Designing a minibinder for a Paraburkholderia SmpA/OmlA domain protein

The target is a lipoprotein SmpA/OmlA domain-containing protein from Paraburkholderia, or possibly one domain of it: MSRLRCYVPAACAMLAIGVTGCAARSPELLASRVSVGMSGQEVVQAIGQPDSEAQADGIRCFEYDFGRAVSQTRSVYFDAHQRVVEVDSEACDLSTMQRLAAH

The starting minibinder has 92 residues: QEFEVTMSPRMARLFEIFVDFFRDFARREGIDVRALSPREFARVLDRLGESIARSRGSPEYRRAGLRAHSLFARRARRNPAFRRILIEEVLQ

Modelled complex:
């Protein structure tokens, strides 16, 4: 059983800078631009790089943090074919990823 | 099943600040984070939030700590795999 890892490569710093300079992000913009069936690359082009990514059982999940004093988090789940299958108003959740992996 | 997390530089910094507050709090309160049940862990996270809110020092650092708490405390409650990552970081 593999362990959880927290991982911040130098390349992520460069990509984060680029995303910040490209477009303003909001929960409303994510909802309007992210659709079921999109690839991860299309999601990044539409709303930018995620603030964090989770992966379990072949399921990926992008996490976007909005808000300042009170965090507003949105998650974008990808299925085994790497297409958006679900968008949630919560952080990436392991039980959801396990459910998606099972189907 | 392997649960892996990759964080942006900004998110990683918030996580480090959160771990810093947590480690300091656990040390001051004599809490053995390894020995906590999930329910005890949740109560410790609530107390940690209160401790951060009352912390002295720069308002910006306190604000970052509160933001980090709002991001990571709920995540640690809901996700046992993430909770384990957090405990490991606090113990280092």
């Amino acid at each position: 059983m593999s362990r959880l890892r927290c991982y911040v490569p130098a390349a992520c710093a460069m990509l984060a800078i680029g995303v910040t300079g490209c477009a303003a992000r909001s929960p409303e913009l994510l909802a309007s631009r992210v659709s079921v069936g999109m690839s991860g690359q299309e999601v990044v082009q539409a709303i930018g790089q995620p603030d964090s990514e989770a992966q379990a059982d072949g399921i990926r999940c992008f996490e976007y943090d909005f808000g300042r004093a009170v965090s507003q988090t949105r998650s974008v789940y990808f299925d085994a074919h790497q297409r958006v299958v679900e968008v949630d108003s919560e952080a990436c959740d392991l039980s959801t990823m396990q459910r998606l992996a099972a189907h | 099943q392997e649960f892996e997390v990759t964080m942006s530089p900004r998110m990683a910094r918030l996580f480090e600040i959160f771990v810093d507050f947590f480690r300091d709090f656990a040390r001051r309160e004599g809490i053995d984070v390894r020995a906590l049940s999930p329910r005890e862990f949740a109560r410790v996270l609530d107390r940690l939030g209160e401790s951060i809110a009352r912390s002295r020092g720069s308002p910006e650092y306190r604000r970052a700590g509160l933001r980090a708490h709002s991001l990571f405390a709920r995540r640690a409650r809901r996700n046992p795999a993430f909770r384990r990552i957090l405990i490991e970081e606090v113990l280092q």

The site is rich in acidic residues. The binder's first strand pairs with a target strand running from D51 to Q55, while binder arginines in helices 1 and 3 meet the target's D51, E63, D65 and E90. The starting binder also touches the target's N-terminal segment, including R3 to Y7. All structures and binding outcomes here are computed, and none has been measured. Each mutant is made from, and compared with, the best design so far, called the template.

Mutant 1. What does Q1N, which shortens the binder's first side chain, do? Prediction: binding is expected to stay about the same. Q1 rests against the target's D57, which the asparagine only grazes. Binder L71 and I85 also lose their packing on target S71 and L4, at little apparent cost. The template is unchanged.

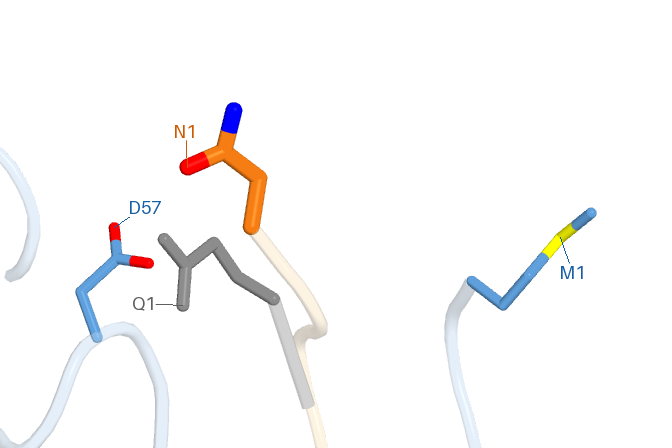
Q1N is shown with the old side chain in gray, the new one in orange and target residues M1 and D57 in blue. In every panel, a dashed line is a polar contact in that particular model; the text follows the consensus of the predictions, so the two can differ.

Mutant 2. How do E2D in the opening loop and L71I in helix 3 fare together? Prediction: the pair is predicted to strengthen binding. E2 packs against target R3 and forms a salt bridge with target R5, whereas the shorter D2 merely brushes target Q55 and A56. I71 stays against target D65 but leaves target S71. These lost contacts do not explain the gain, and neither edit can be credited alone. This mutant becomes the template.

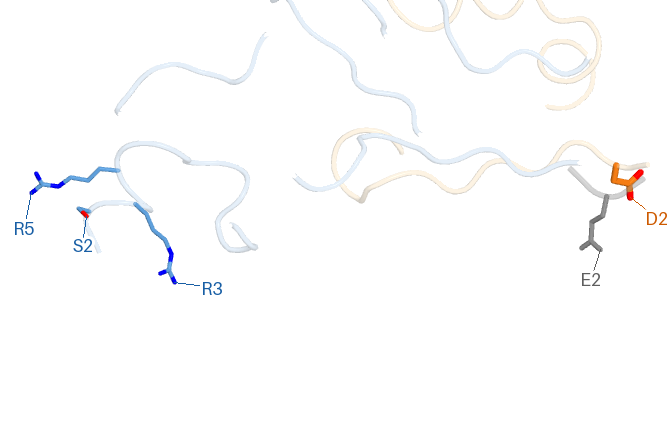
E2D is shown with target residues S2, R3 and R5.

Mutant 3. What follows from combining F3P, E4A, R67K and A81G? Prediction: affinity is expected to be greatly reduced, and the binder cannot be reliably placed on the target. In the template, F3 lies against target A54, L94 and M97, and A81 in helix 4 also meets that leucine. E4 pairs its backbone with target Q55, while R67 bridges to target D65 and hydrogen bonds to the loop beyond it. Losing the aromatic ring or arginine's branched hydrogen-bonding group could each hurt, but the effects cannot be separated. None is kept.

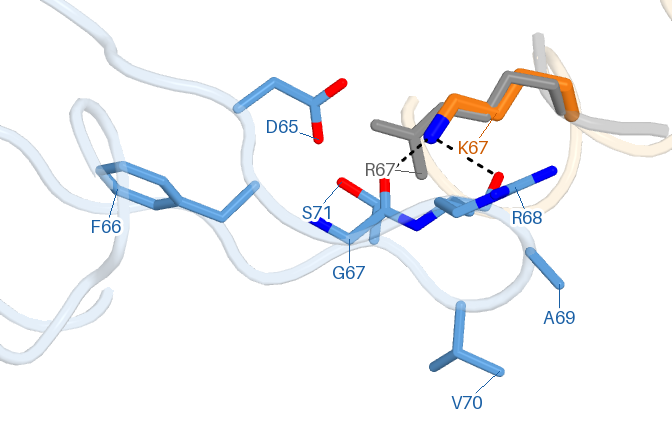
R67K is shown beside the target stretch from D65 to S71.

Mutant 4. Does D2P, which stiffens the opening loop, matter? Prediction: no appreciable change in affinity is expected. Aspartate and proline both skim target Q55 and A56, so the acid seems to contribute little. The template keeps D2.

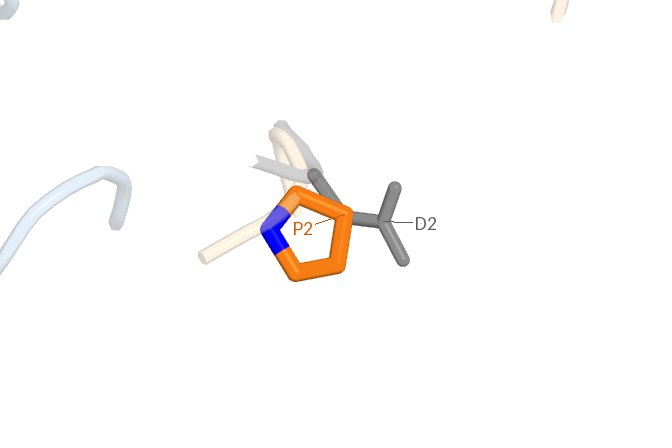
D2P is shown with no target residue near enough to draw.

Mutant 5. What happens when R75W puts an aromatic ring on helix 3? Prediction: the edit is predicted to weaken binding. R75 forms a salt bridge with target E63 and lies against target A91. Tryptophan touches both but cannot pair with the charge, a likely reason for the decline. Binder M7, M11 and S70 lose contacts too. R75 stays.

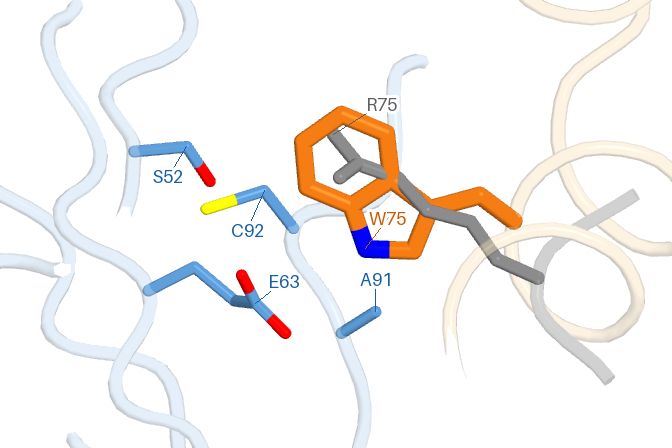
R75W is shown among target residues S52, E63, A91 and C92.

Mutant 6. How does Q1N behave on the present template? Prediction: modelled binding is essentially unchanged. Glutamine's packing on target D57 gives way to glancing contacts with target D57 and Q98, suggesting that this end of the binder bears little load. Q1 remains.

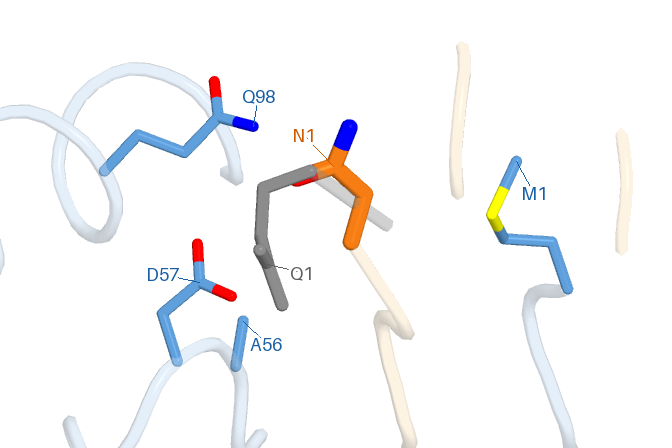
Q1N is shown with target residues M1, A56, D57 and Q98.

Mutant 7. What is the effect of S70A, which removes a hydroxyl from helix 3? Prediction: affinity is expected to hold roughly steady. S70 hydrogen bonds to the backbone of target S71, while alanine only brushes target A69 and S71. Water may satisfy that backbone about as well as the serine does. The edit is not carried forward.

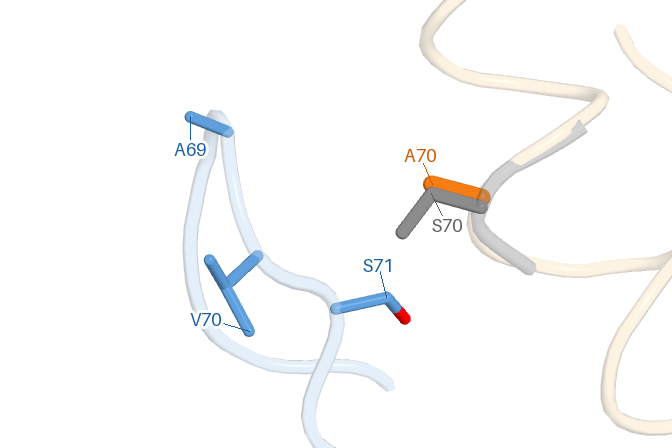
S70A is shown next to target residues A69, V70 and S71.

Mutant 8. How does N79D, adding a negative charge to the loop after helix 3, fare? Prediction: it is expected to enhance affinity. N79 hydrogen bonds to the backbone of target C92. D79 instead bonds to the backbone of target L94 and packs against target D93, while binder R75 picks up a bond to the C92 backbone. A carboxylate is a good acceptor for a backbone NH, which may outweigh having an acidic neighbour. N79D joins the template.

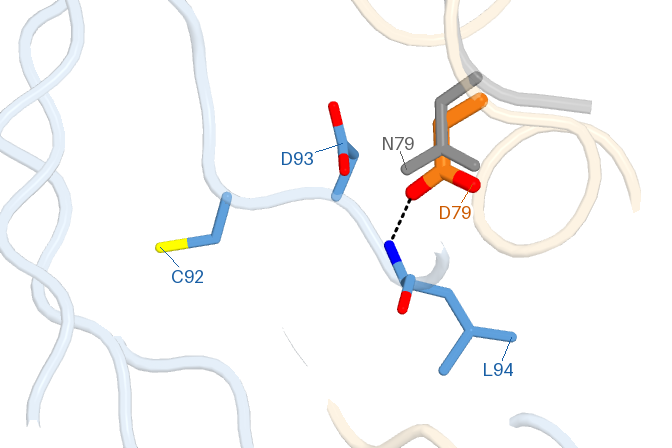
N79D is shown with target residues C92, D93 and L94.

Mutant 9. What comes of D2E in the opening loop with T6S in the strand? Prediction: together they are predicted to impair binding. Where D2 makes only faint contact, E2 forms a salt bridge with target R3. S6 keeps threonine's backbone bond to target E53 and adds packing on target Y7. The added contacts do not account for the decline. Serine's lower preference for strands might, but T6S is not tested alone. Both edits are dropped.

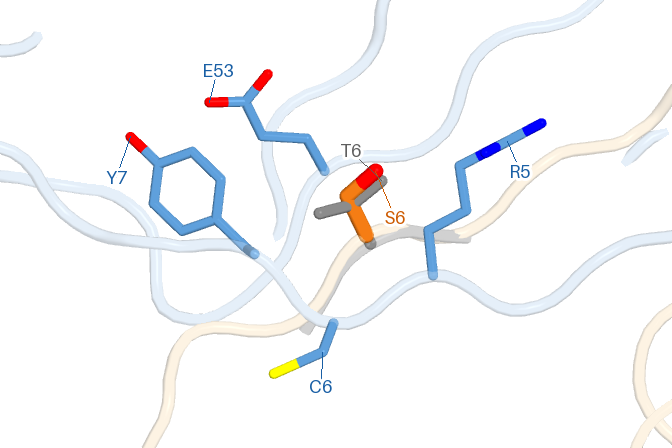
T6S is shown with target residues R5, C6, Y7 and E53.

Mutant 10. What do D2P, E4I, S8R and G57V do as a group? Prediction: they are predicted to boost binding. R8, just past the strand, keeps serine's packing and backbone pairing with target D51, gives up its side-chain hydrogen bond and reaches target Q49. I4 retains the backbone bond to target Q55, and binder M7 gains packing on target S52. Position 2 still hardly meets the target, and loop position 57 has no steady contact before or after. A strand-favoring isoleucine and a more positive charge plausibly suit this acidic site, though no single edit can claim the gain. All four enter the template.

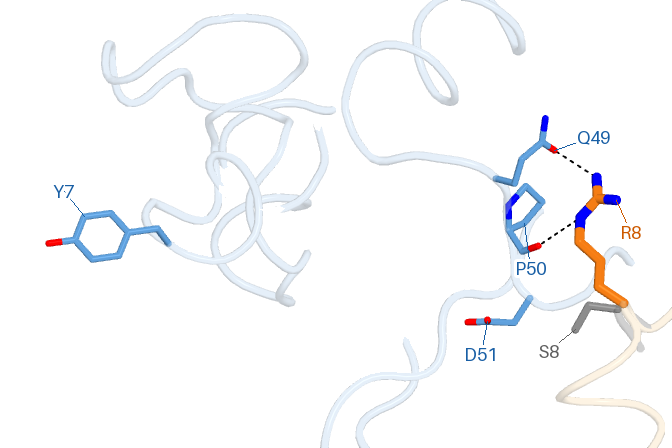
S8R is shown with target residues Y7, Q49, P50 and D51.

Mutant 11. How does the strand respond to V5F? Prediction: binding is predicted to weaken sharply. V5 lightly touches target E53, A54 and E63, whereas the phenylalanine leans on target S52. Further away, binder F3 loses target M97, and binder D79 loses target D93 and L94. The ring may be too bulky for this spot and so shift the binder. V5 stays.

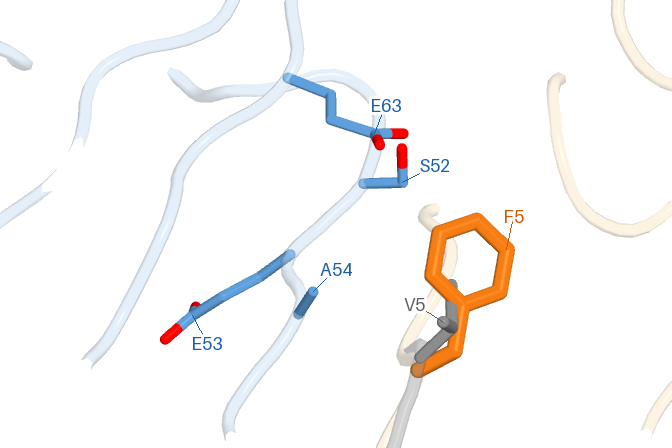
V5F is shown among target residues S52, E53, A54 and E63.

Mutant 12. What results from M7L and R8S at the strand's end, with S70A and I71L in helix 3? Prediction: the set is expected to reduce affinity. Position 7 trades target S52 for target L4 and R5, and position 8 keeps target D51 but loses Q49. A70 cannot make serine's hydrogen bond to target S71, and L71 leaves that residue while staying on target D65. S70A alone is about neutral on an earlier template, so the other edits or the combination are likelier causes. The template stands.

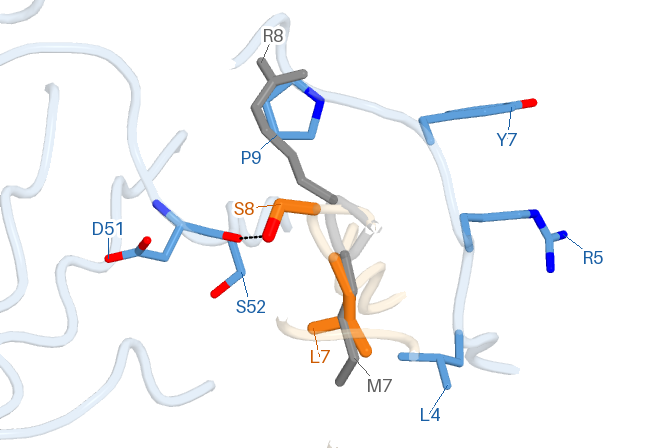
R8S and M7L are shown near target L4, R5, Y7, D51 and S52, with the old binder laid onto the new pose.

Mutant 13. What about V5H and T6H in the strand, with I71S and R78H in helix 3? Prediction: these are predicted to diminish binding severely, and no dependable arrangement of the complex emerges. In the template, V5 sits lightly against the target strand, T6 pairs with target E53, I71 packs on target D65 and S71, and R78 bridges to target E90 and D93. Histidine is bulkier than valine and, being mostly uncharged, a poor substitute for arginine. Either could contribute, but no edit is isolated and none is kept.

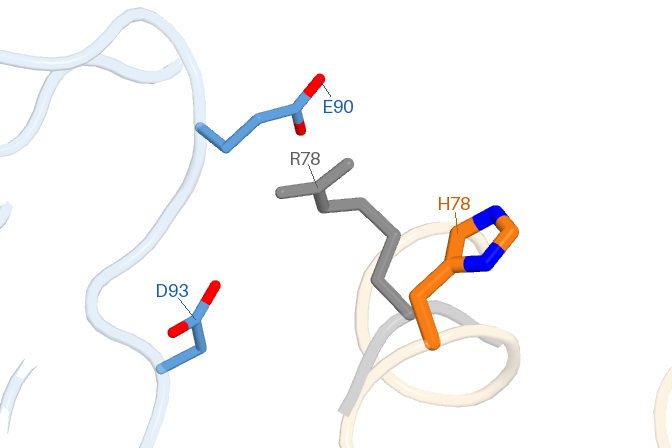
R78H is shown with target E90 and D93, with the mutant laid onto the template's pose.

Mutant 14. What does R67E, a charge reversal on helix 3, do? Prediction: it is predicted to impair binding. R67 forms a salt bridge with target D65 and hydrogen bonds to the backbone of target G67 and R68. Glutamate loses these and puts a like charge beside D65, while binder R10 loses its bridges to target D51 and D65. Repulsion probably unsettles this shared network. R67 remains.

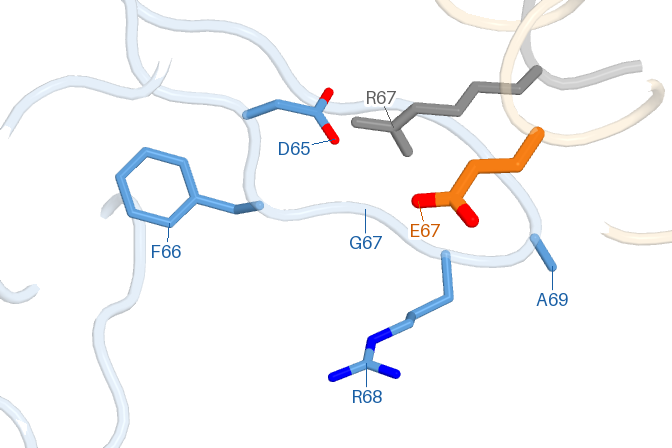
R67E is shown beside target residues D65 to A69.

Mutant 15. How do R8G and R75P fare together? Prediction: they are expected to reduce affinity steeply, leaving the binder's position uncertain. The template's R8 packs on target Q49 and D51, and its R75 engages target E63, A91 and C92. Glycine offers no side chain for packing, and proline both removes a charge and tends to break helices. The cost may therefore involve the fold as well as the contacts. Neither edit is kept.

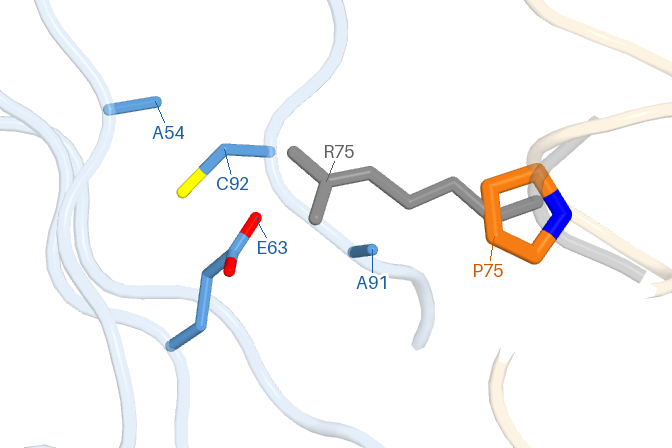
R75P is shown near target A54, E63, A91 and C92, with the mutant laid onto the template's pose.

Mutant 16. What is the effect of I4Y with R8N? Prediction: computed binding stays level with the template. Y4 keeps the backbone bond to target Q55 and adds packing on target R3 and R5. N8 loses target Q49 but keeps the pairing with target D51 and adds a hydrogen bond to it. Both positions may be tolerant while their backbone bonds survive, or the edits may offset each other. The template keeps I4 and R8.

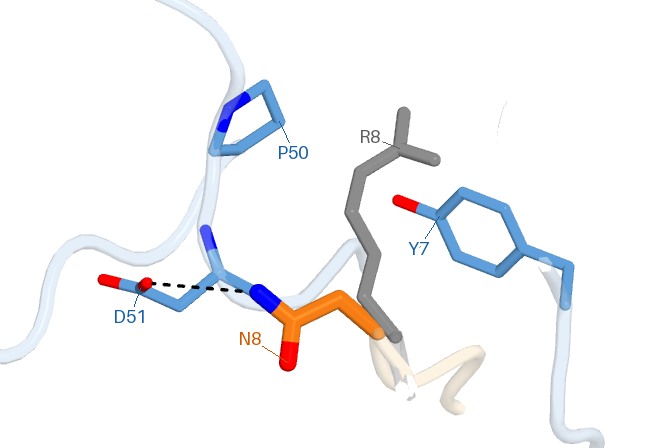
R8N is shown near target Y7, P50 and D51, with the old binder laid onto the new pose.

Mutant 17. What happens with Q1M, P2R and F3I in the opening loop and M7E in the strand? Prediction: binding is predicted to be greatly diminished, with no trustworthy placement of the binder. In the template, Q1 meets target D57, P2 makes only slight contact, F3 covers target A54, L94 and M97, and M7 rests on target S52. Isoleucine may cover the nonpolar patch less well, and glutamate brings negative charge toward an acidic strand, though the four effects cannot be told apart. All are dropped.

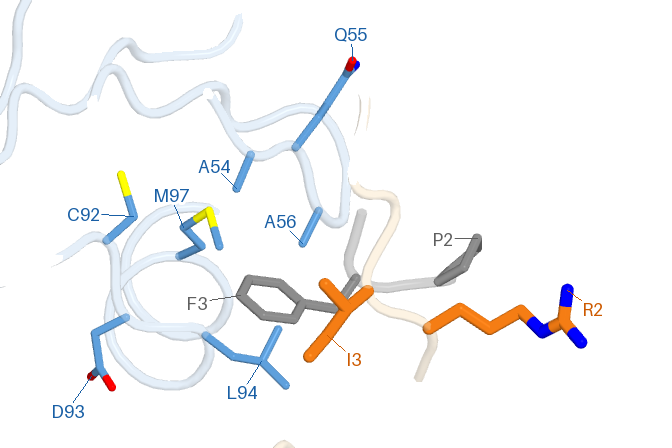
F3I and P2R are shown with target residues including A54, Q55, A56, L94 and M97.

The best design overall is mutant 10. It differs from the start by E2P, E4I, S8R, G57V, L71I and N79D, which together are predicted to strengthen binding greatly, and its interface is modelled with confidence.

Its sequence is: QPFIVTMRPRMARLFEIFVDFFRDFARREGIDVRALSPREFARVLDRLGESIARSRVSPEYRRAGLRAHSIFARRARRDPAFRRILIEEVLQ

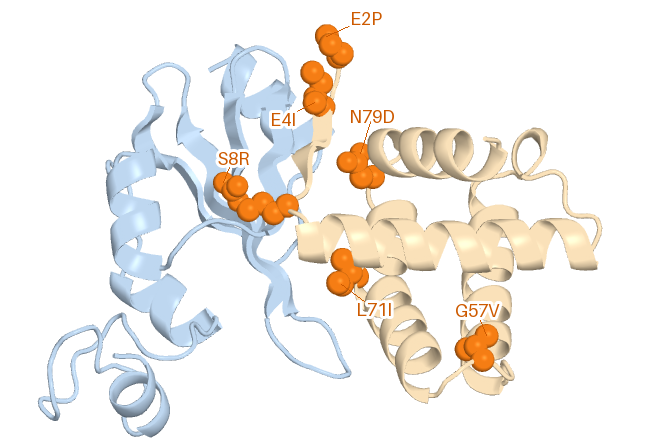
The final complex is shown with the target in pale blue, the binder in pale orange and the side chains that differ from the start as orange spheres.

For this target, the predictions favor a binder whose backbone at positions 4, 6 and 8 pairs with target Q55, E53 and D51, with a compact valine at position 5. They also favor arginines facing the acids: binder R67 at target D65 and binder R75 at target E63 have support from single edits. The model adds binder R10 at target D51 and D65, and binder R74 and R78 around target E90. Aspartate is preferred over asparagine at binder position 79, where it meets the backbone of target L94. Nonpolar packing by binder F3, M7, I71 and A81 completes the interface, though these are tested only in combinations.

The predictions argue against a bulky ring at binder position 5, an acid at 67 and loss of the arginine at 75. Extra contacts with the target's N-terminal segment show no clear benefit, while binder positions 1, 2 and 70 tolerate the single edits tried.